A minibinder for sporulation protein Cse60

The starting design was an 85-residue minibinder that lay across the β-strands of its target, sporulation protein Cse60 from Geobacillus.

Target sequence: MPGQPLFCRAGQDFPSSCGKGKRKRGIAMYKVKVFDKEHEKDLEAAVNDFLARLKDGQLIDVKYSVAAMESEGEQIYCFSAMVIYRT

Starting design: SPNQVVSVRTLRGIIRYLYDMRNLARREGKTSLANFILKVIRMLEIALLYLAPDAEVELTADFVNLLRKIKRIVDRIEARAKARQ

In silico complex, binder last:
């Protein structure tokens, strides 16, 4: 299923390109991956699967955010996590 | 759909847009929604503490869909507010 681009004012979309190789060689490169799921167990599974693919010493931190709210007659549950790692 | 890989510059733009939506939600008395958006903002701002200016962030498709859901809800609130004027 294709996801629609996130709209901003004036029709901006998420860019898909990576930055060019302006990073210095030999410097540790930090990356971040942001996860979200509607259920805690699903988030746990997705994060653990990604962590299992990291090599020893790559993981820096995991940040976790849980929120629930009701708005416009809808119940919304959000389980988000951010994994910070070096490549 | 694939995950989205965005630059730090784009992430800052997303955060600014989230602040705009949070401010609208507050103005319209939707405090729970405003607080929810702020939690998303705070998590993304933590990412900026770790990232060099030329770095990238990978957003899973599910996270992008969360951002779209937030936008849909805020757009409805805005439309209703305009209809009352």
């Amino acid at each position: 299923m294709p996801g629609q681009p996130l709209f901003c004012r004036a029709g901006q979309d998420f860019p898909s390109s990576c930055g060019k190789g302006k990073r210095k060689r030999g410097i540790a490169m930090y990356k971040v991956k942001v996860f979200d799921k509607e259920h805690e167990k699903d988030l746990e599974a997705a994060v653990n699967d990604f962590l299992a693919r990291l090599k020893d010493g790559q993981l820096i931190d995991v940040k976790y955010s849980v929120a629930a709210m009701e708005s416009e007659g809808e119940q919304i549950y959000c389980f988000s996590a951010m994994v910070i790692y070096r490549t | 759909s694939p995950n989205q890989v965005v630059s730090v510059r784009t992430l800052r733009g997303i955060i600014r847009y989230l602040y705009d939506m949070r401010n609208l939600a507050r103005r319209e008395g939707k405090t729970s929604l405003a607080n929810f958006i702020l939690k998303v903002i705070r998590m993304l701002e933590i990412a900026l503490l770790y990232l060099a200016p030329d770095a990238e962030v990978e957003l899973t498709a599910d996270f992008v869909n969360l951002l779209r859901k937030i936008k849909r809800i805020v757009d409805r609130i805005e439309a209703r507010a305009k209809a009352r004027q």

All structures and effects on binding described here came from structure prediction, and none was measured in a laboratory.

The binder's second strand paired with the target backbone at Val32 and Val34. Its second helix covered a largely nonpolar surface, with Phe36 near target Met69 and Ile76, and Met43, Ile46 and Ala47 around target Met82. Its third helix ran from target Asp36 and Lys37 to the target's acidic Glu72 and Glu74. Each design below was compared with the reference, the best design up to that point, which was initially the starting design. All edits were made to the binder.

Design 1. Gln4→Glu, in the first strand, was predicted to be neutral. The glutamine had no persistent partner, and the glutamate only grazed target Phe7, which binder Leu67 now also touched. The new charge formed no salt bridge, and the edit was not kept.

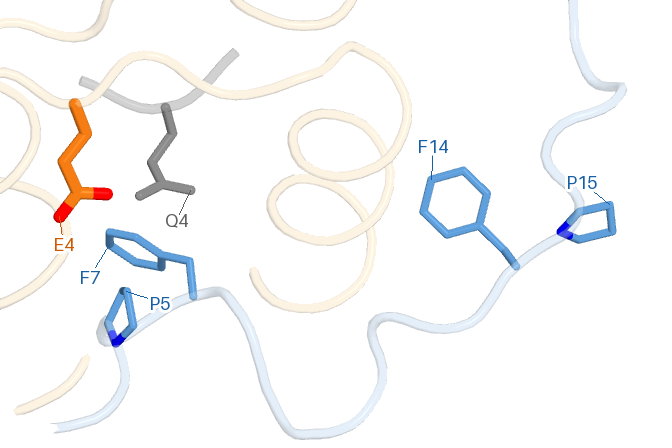
Gln4→Glu, with the old side chain in gray, the new one in orange, and target Pro5, Phe7, Phe14 and Pro15 in blue. Dashes in these pictures mark polar contacts in a single prediction; some don't hold up in repeat predictions, and the text doesn't count them.

Design 2. Arg80→Tyr, late in the third helix, left predicted binding essentially unchanged. A salt bridge to target Glu72 disappeared, and the tyrosine found no lasting contact. Elsewhere, binder Lys39 bonded to the backbone of target Val66, and binder Lys69 paired with target Glu38. Either the lost bridge mattered little or these gains offset it.

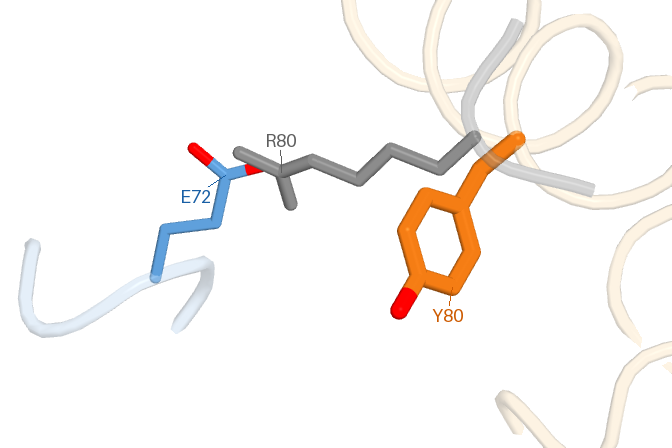
Arg80→Tyr, shown with target Glu72.

Design 3. Leu33→Tyr, in the second helix, was predicted to be deleterious. The tyrosine kept the leucine's contact with target Met69 and added packing and a hydrogen bond to target Ser71. However, binder Lys30 and Arg76 lost their salt bridges to target Glu72 and Glu74, and binder Ile73 left target Ile76. Accommodating the larger ring may have cost more than it returned.

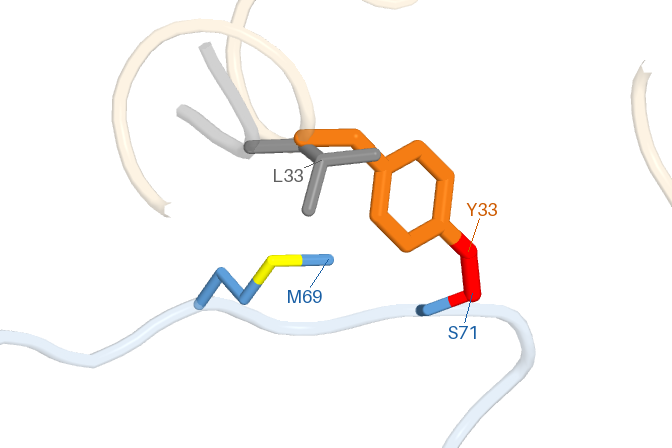
Leu33→Tyr beside target Met69 and Ser71.

Design 4. For Asp62→Asn, early in the third helix, the prediction was strongly deleterious. The aspartate had rested against target Lys37 and formed a salt bridge with it, whereas the edited binder could not be placed reliably. Asparagine has nearly the same shape but no charge, which suggests that the ion pair was important.

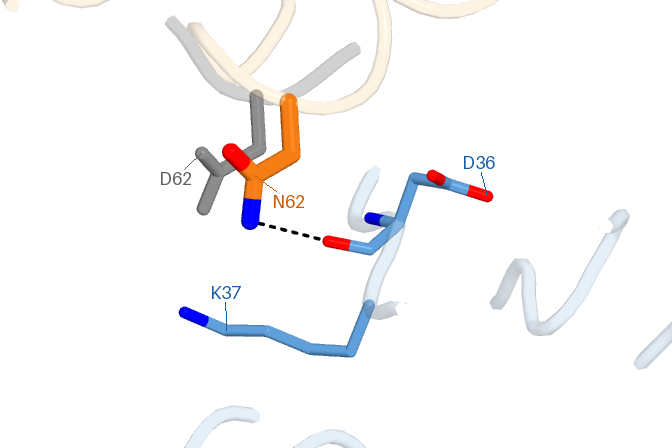
Asp62→Asn with target Asp36 and Lys37.

Design 5. Val57→Lys, in the second strand, was predicted to be highly deleterious. The valine had packed against target Val32 where the two strands paired. With lysine, no dependable binding arrangement emerged. A long, charged side chain was probably a poor substitute for a compact, nonpolar one that favors strands.

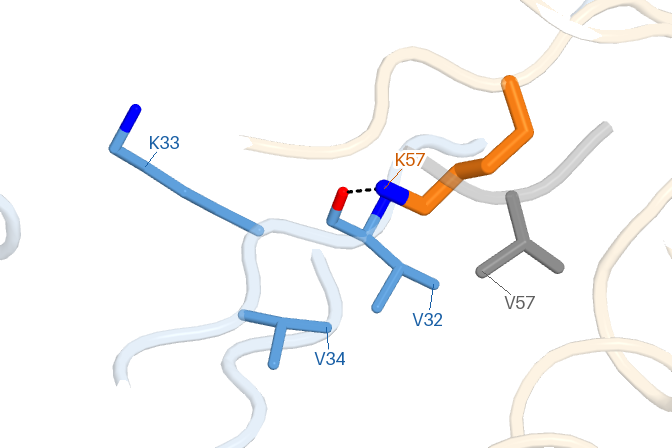
Val57→Lys alongside target Val32, Lys33 and Val34.

Design 6. The computed effect of Leu59→Val, in the same strand, was deleterious. Both side chains touched target Val34, but binder Thr60 lost its packing against target Lys33 and a hydrogen bond to the target's Val34 backbone. Binder Asp62 also stopped packing against target Lys37. The shorter side chain may have changed how the adjoining loop sat.

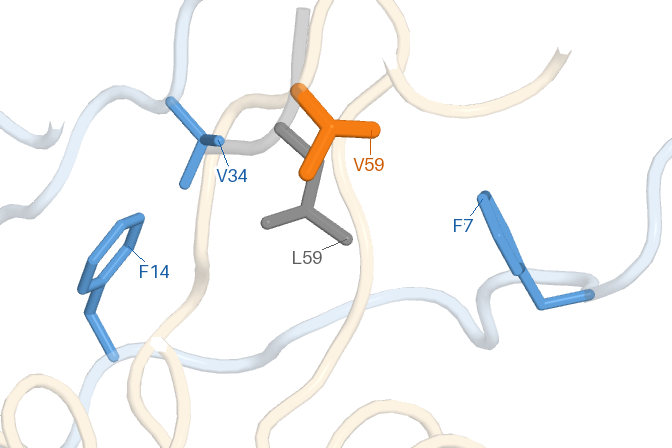
Leu59→Val with target Phe7, Phe14 and Val34.

Design 7. Thr60→Val, in the loop after that strand, was predicted to be deleterious. Valine preserved the main-chain pairing with target Val34 and packed against target Lys33, Val34 and Phe35, but lacked the hydroxyl for threonine's additional bond to the Val34 backbone. The binder shifted, and its Lys69 left target Ile76. As the two side chains are similar in size, the missing hydroxyl was the likely cause.

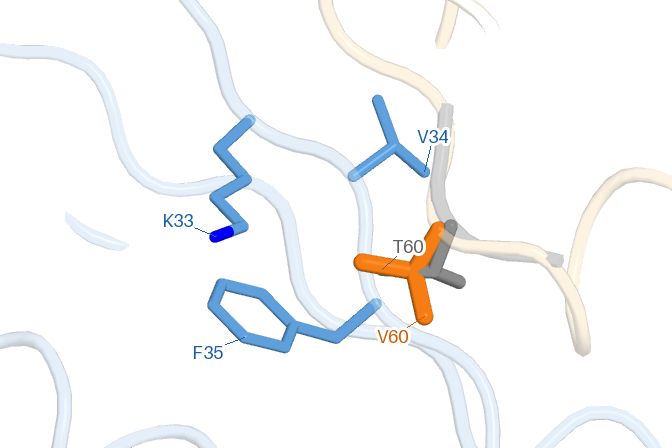
Thr60→Val near target Lys33, Val34 and Phe35, with the old binder superimposed on the new pose.

Design 8. Arg68→Thr, in the third helix, was neutral in the prediction. Neither residue held a contact with the target, so the arginine's length and charge appeared dispensable.

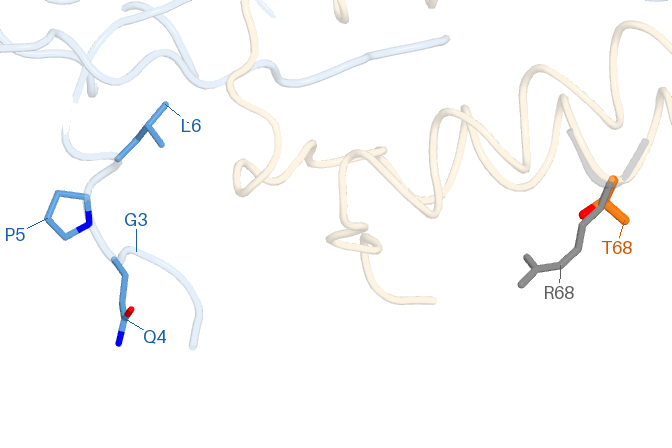
Arg68→Thr with target Gly3, Gln4, Pro5 and Leu6.

Design 9. A strongly deleterious effect was predicted for Met43→Ala, in the second helix. Methionine had reached target Ser80 and Met82, and with alanine the binder's position became uncertain. A lone methyl group presumably left empty space between the helix and the target's strands.

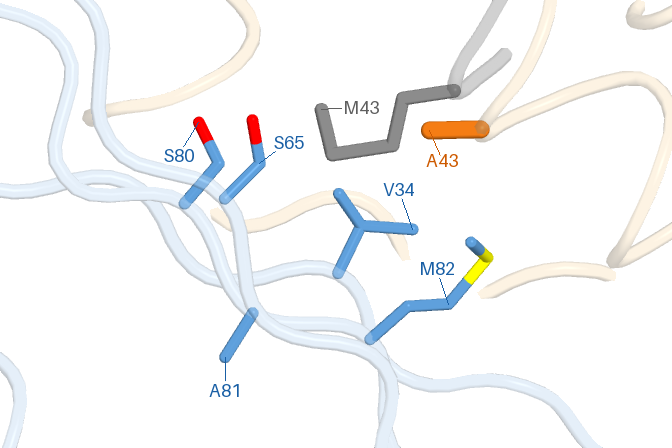
Met43→Ala with target Val34, Ser65, Ser80, Ala81 and Met82.

Design 10. Phe63→Ala, in the third helix, was predicted to make little difference. The ring had touched target Val34 and Asp36, and alanine retained only the Val34 contact. Binder Met43 gained a contact with target Ala81, while binder Thr60 lost its packing against target Lys33. Although the ring lay in the interface, its bulk seemed unnecessary.

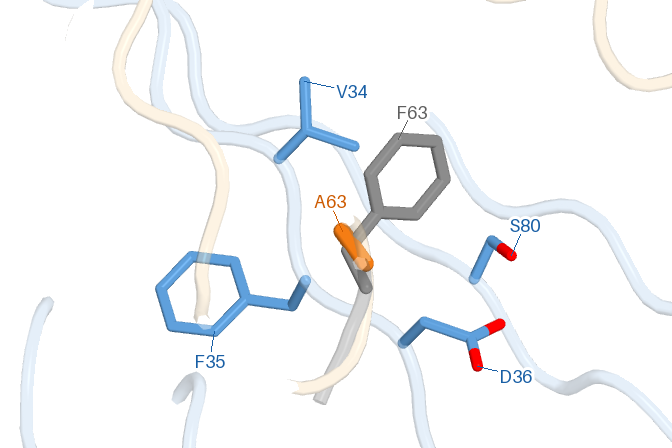
Phe63→Ala with target Val34, Phe35, Asp36 and Ser80.

Design 11. The prediction for Arg68→Ser was neutral. Like arginine and threonine, serine did not engage the target in any lasting way, consistent with a position that tolerated polar side chains of different sizes.

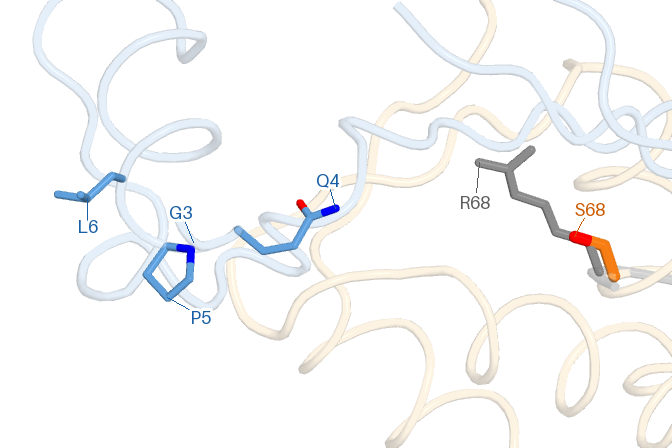
Arg68→Ser with the target segment from Gly3 to Leu6.

Design 12. Arg68→Pro was predicted to be severely deleterious. The contacts did not explain this: neither residue had a stable target partner, and binder Met43 and Lys69 even gained contacts with target Ala81 and Glu38. Proline lacks the amide hydrogen needed for helical bonding, so it may have disrupted the third helix where threonine and serine did not.

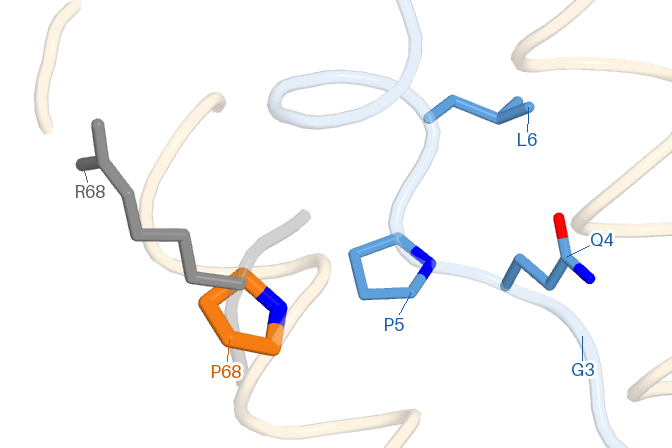
Arg68→Pro with target Gly3, Gln4, Pro5 and Leu6.

Design 13. Lys69→Arg, in the third helix, was predicted to be beneficial, and this design became the reference. Lysine had simply leaned on target Ile76. Arginine kept that contact, formed salt bridges with target Glu38 and Glu74, and bonded to the backbone of target Gln75. Its broad guanidinium group can serve several acceptors at once, which probably suited this acidic region. The binder also shifted, bringing its Ser32, Lys39 and Tyr50 to target Glu70, Ala67 and Lys63, respectively, while its Ile73 left target Ile76.

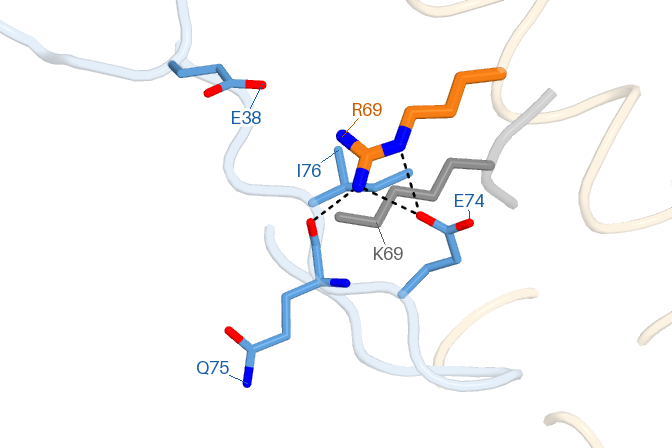
Lys69→Arg with target Glu38, Glu74, Gln75 and Ile76.

Design 14. Tyr17→Gly, in the first helix of the new reference, had a neutral predicted effect and was not retained. The tyrosine's contact with target Phe14 vanished, glycine supplied no replacement, and the binder moved. That aromatic contact apparently contributed little.

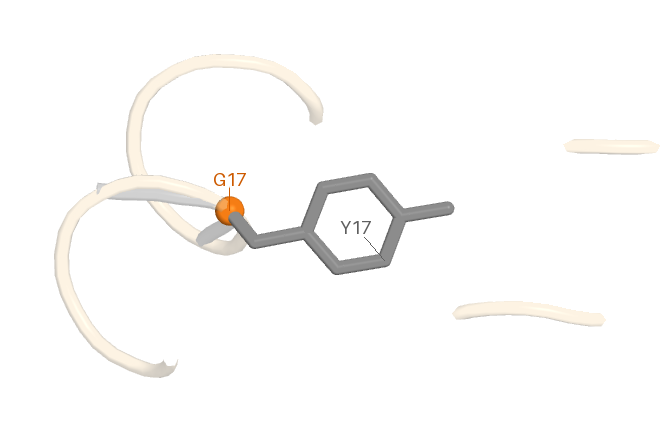
Tyr17→Gly, with the old binder superimposed on the new pose and no target residue near enough to draw.

Design 15. Met43→Phe was predicted to be strongly beneficial, and it joined Arg69 in the reference. Where methionine had touched target Ser80 and Met82, phenylalanine also reached target Lys63, Tyr64, Ser65 and Ala81. The binder shifted, and its Leu66 lost a contact with target Ile76. The small serine side chains on these neighboring target strands plausibly left room for a flat ring, which filled the space better than methionine and far better than alanine.

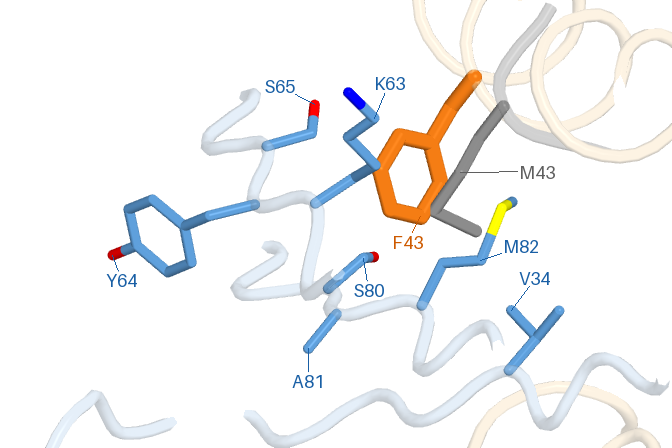
Met43→Phe with target Lys63 to Ser65, Ser80 to Met82, and Val34.

Design 16. Phe36→Tyr, in the second helix, was computed to be deleterious. The ring still lay against target Ala67, Met69, Ile76 and Cys78, but no longer against target Ala68. The added hydroxyl gained no hydrogen bond to the target and was probably costly to bury in this nonpolar patch.

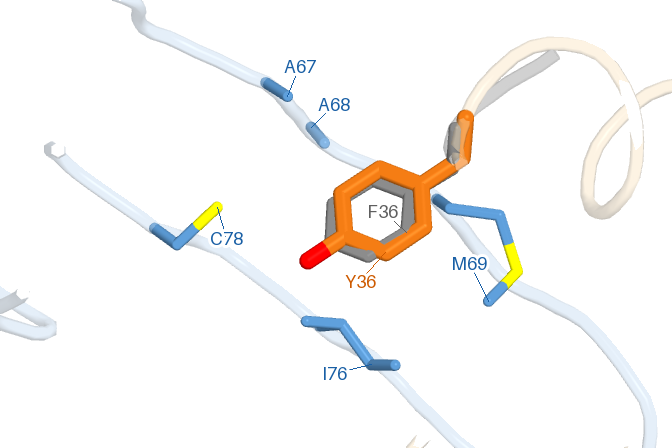
Phe36→Tyr among target Ala67, Ala68, Met69, Ile76 and Cys78.

Design 17. No appreciable change was predicted for Tyr17→Asp. In this comparison neither residue maintained a target contact, suggesting that the tyrosine's earlier approach to target Phe14 was marginal. This agreed with the tolerance for glycine here.

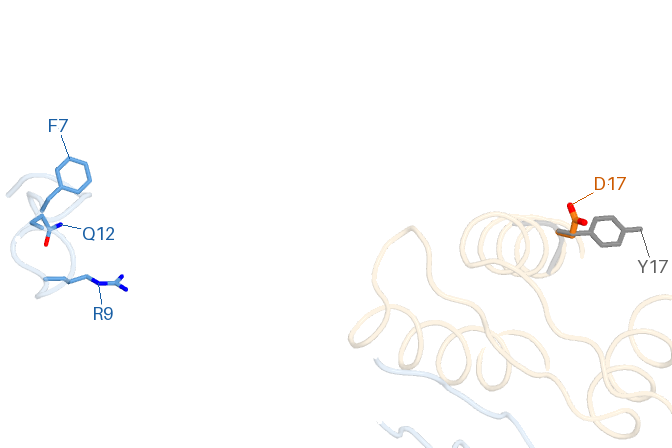
Tyr17→Asp with target Phe7, Arg9 and Gln12.

Design 18. Phe43→Glu was predicted to be strongly deleterious. The ring's broad packing gave way to glancing contacts with target Val34, Ser80, Ala81 and Met82. Glutamate probably both underfilled the site and buried an unpaired charge, in keeping with a need for nonpolar bulk.

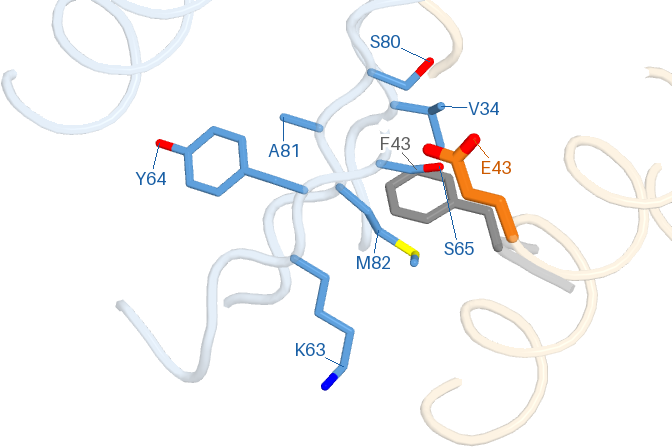
Phe43→Glu with target Val34, Lys63 to Ser65, and Ser80 to Met82.

Design 19. Asn3→Gln, in the binder's opening loop, was predicted to be neutral, and the reference stood. Asparagine had only brushed target Lys33, and glutamine had no regular partner. A contact between binder Leu67 and target Phe7 again appeared without evident benefit.

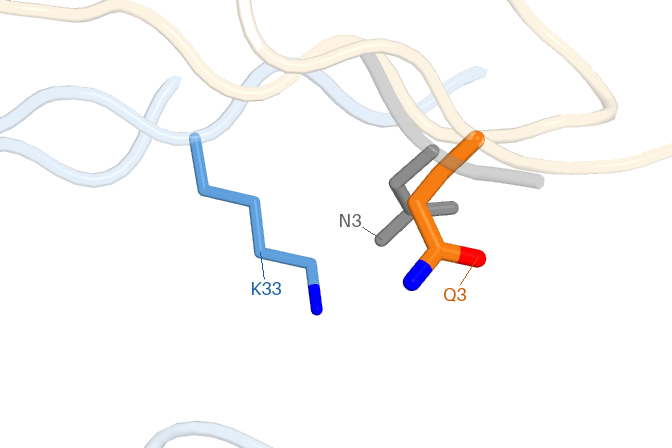
Asn3→Gln, shown with target Lys33.

The best design overall was design 15, carrying Lys69→Arg + Met43→Phe. Its predicted binding was far better than that of the starting design, and its interface was modelled with confidence. In that model Arg69 held target Glu74, Gln75 and Ile76, although the bridge to target Glu38 did not persist.

Final design: SPNQVVSVRTLRGIIRYLYDMRNLARREGKTSLANFILKVIRFLEIALLYLAPDAEVELTADFVNLLRRIKRIVDRIEARAKARQ

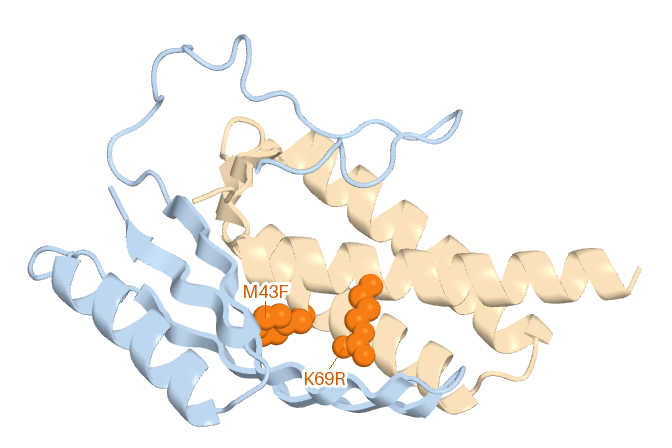
The final complex, with the target in pale blue, the binder in pale orange, and the edited side chains Phe43 and Arg69 as orange spheres.

Against this target, the predictions favor nonpolar bulk on the binder's second helix, facing the target's strands. Position 43 did best with phenylalanine over target Ser65, Ser80 and Met82, and position 36 preferred phenylalanine to tyrosine. Along the paired strand and its loop, they favor Val57 and Leu59 against target Val32 and Val34, followed by Thr60 with its hydroxyl. On the third helix they favor complementary charges, with Asp62 facing target Lys37 and Arg69 reaching target Glu74 and the adjacent backbone.

The predictions disfavor a small or acidic residue at binder position 43, tyrosine at 33 or 36, lysine at 57, valine at 59 or 60, loss of the charge at 62, and proline at 68, even though that position made no lasting target contact. Binder positions 3, 4, 17, 63 and 80 tolerated the replacements tried, as 68 tolerated serine and threonine, but none of those edits offered a predicted gain.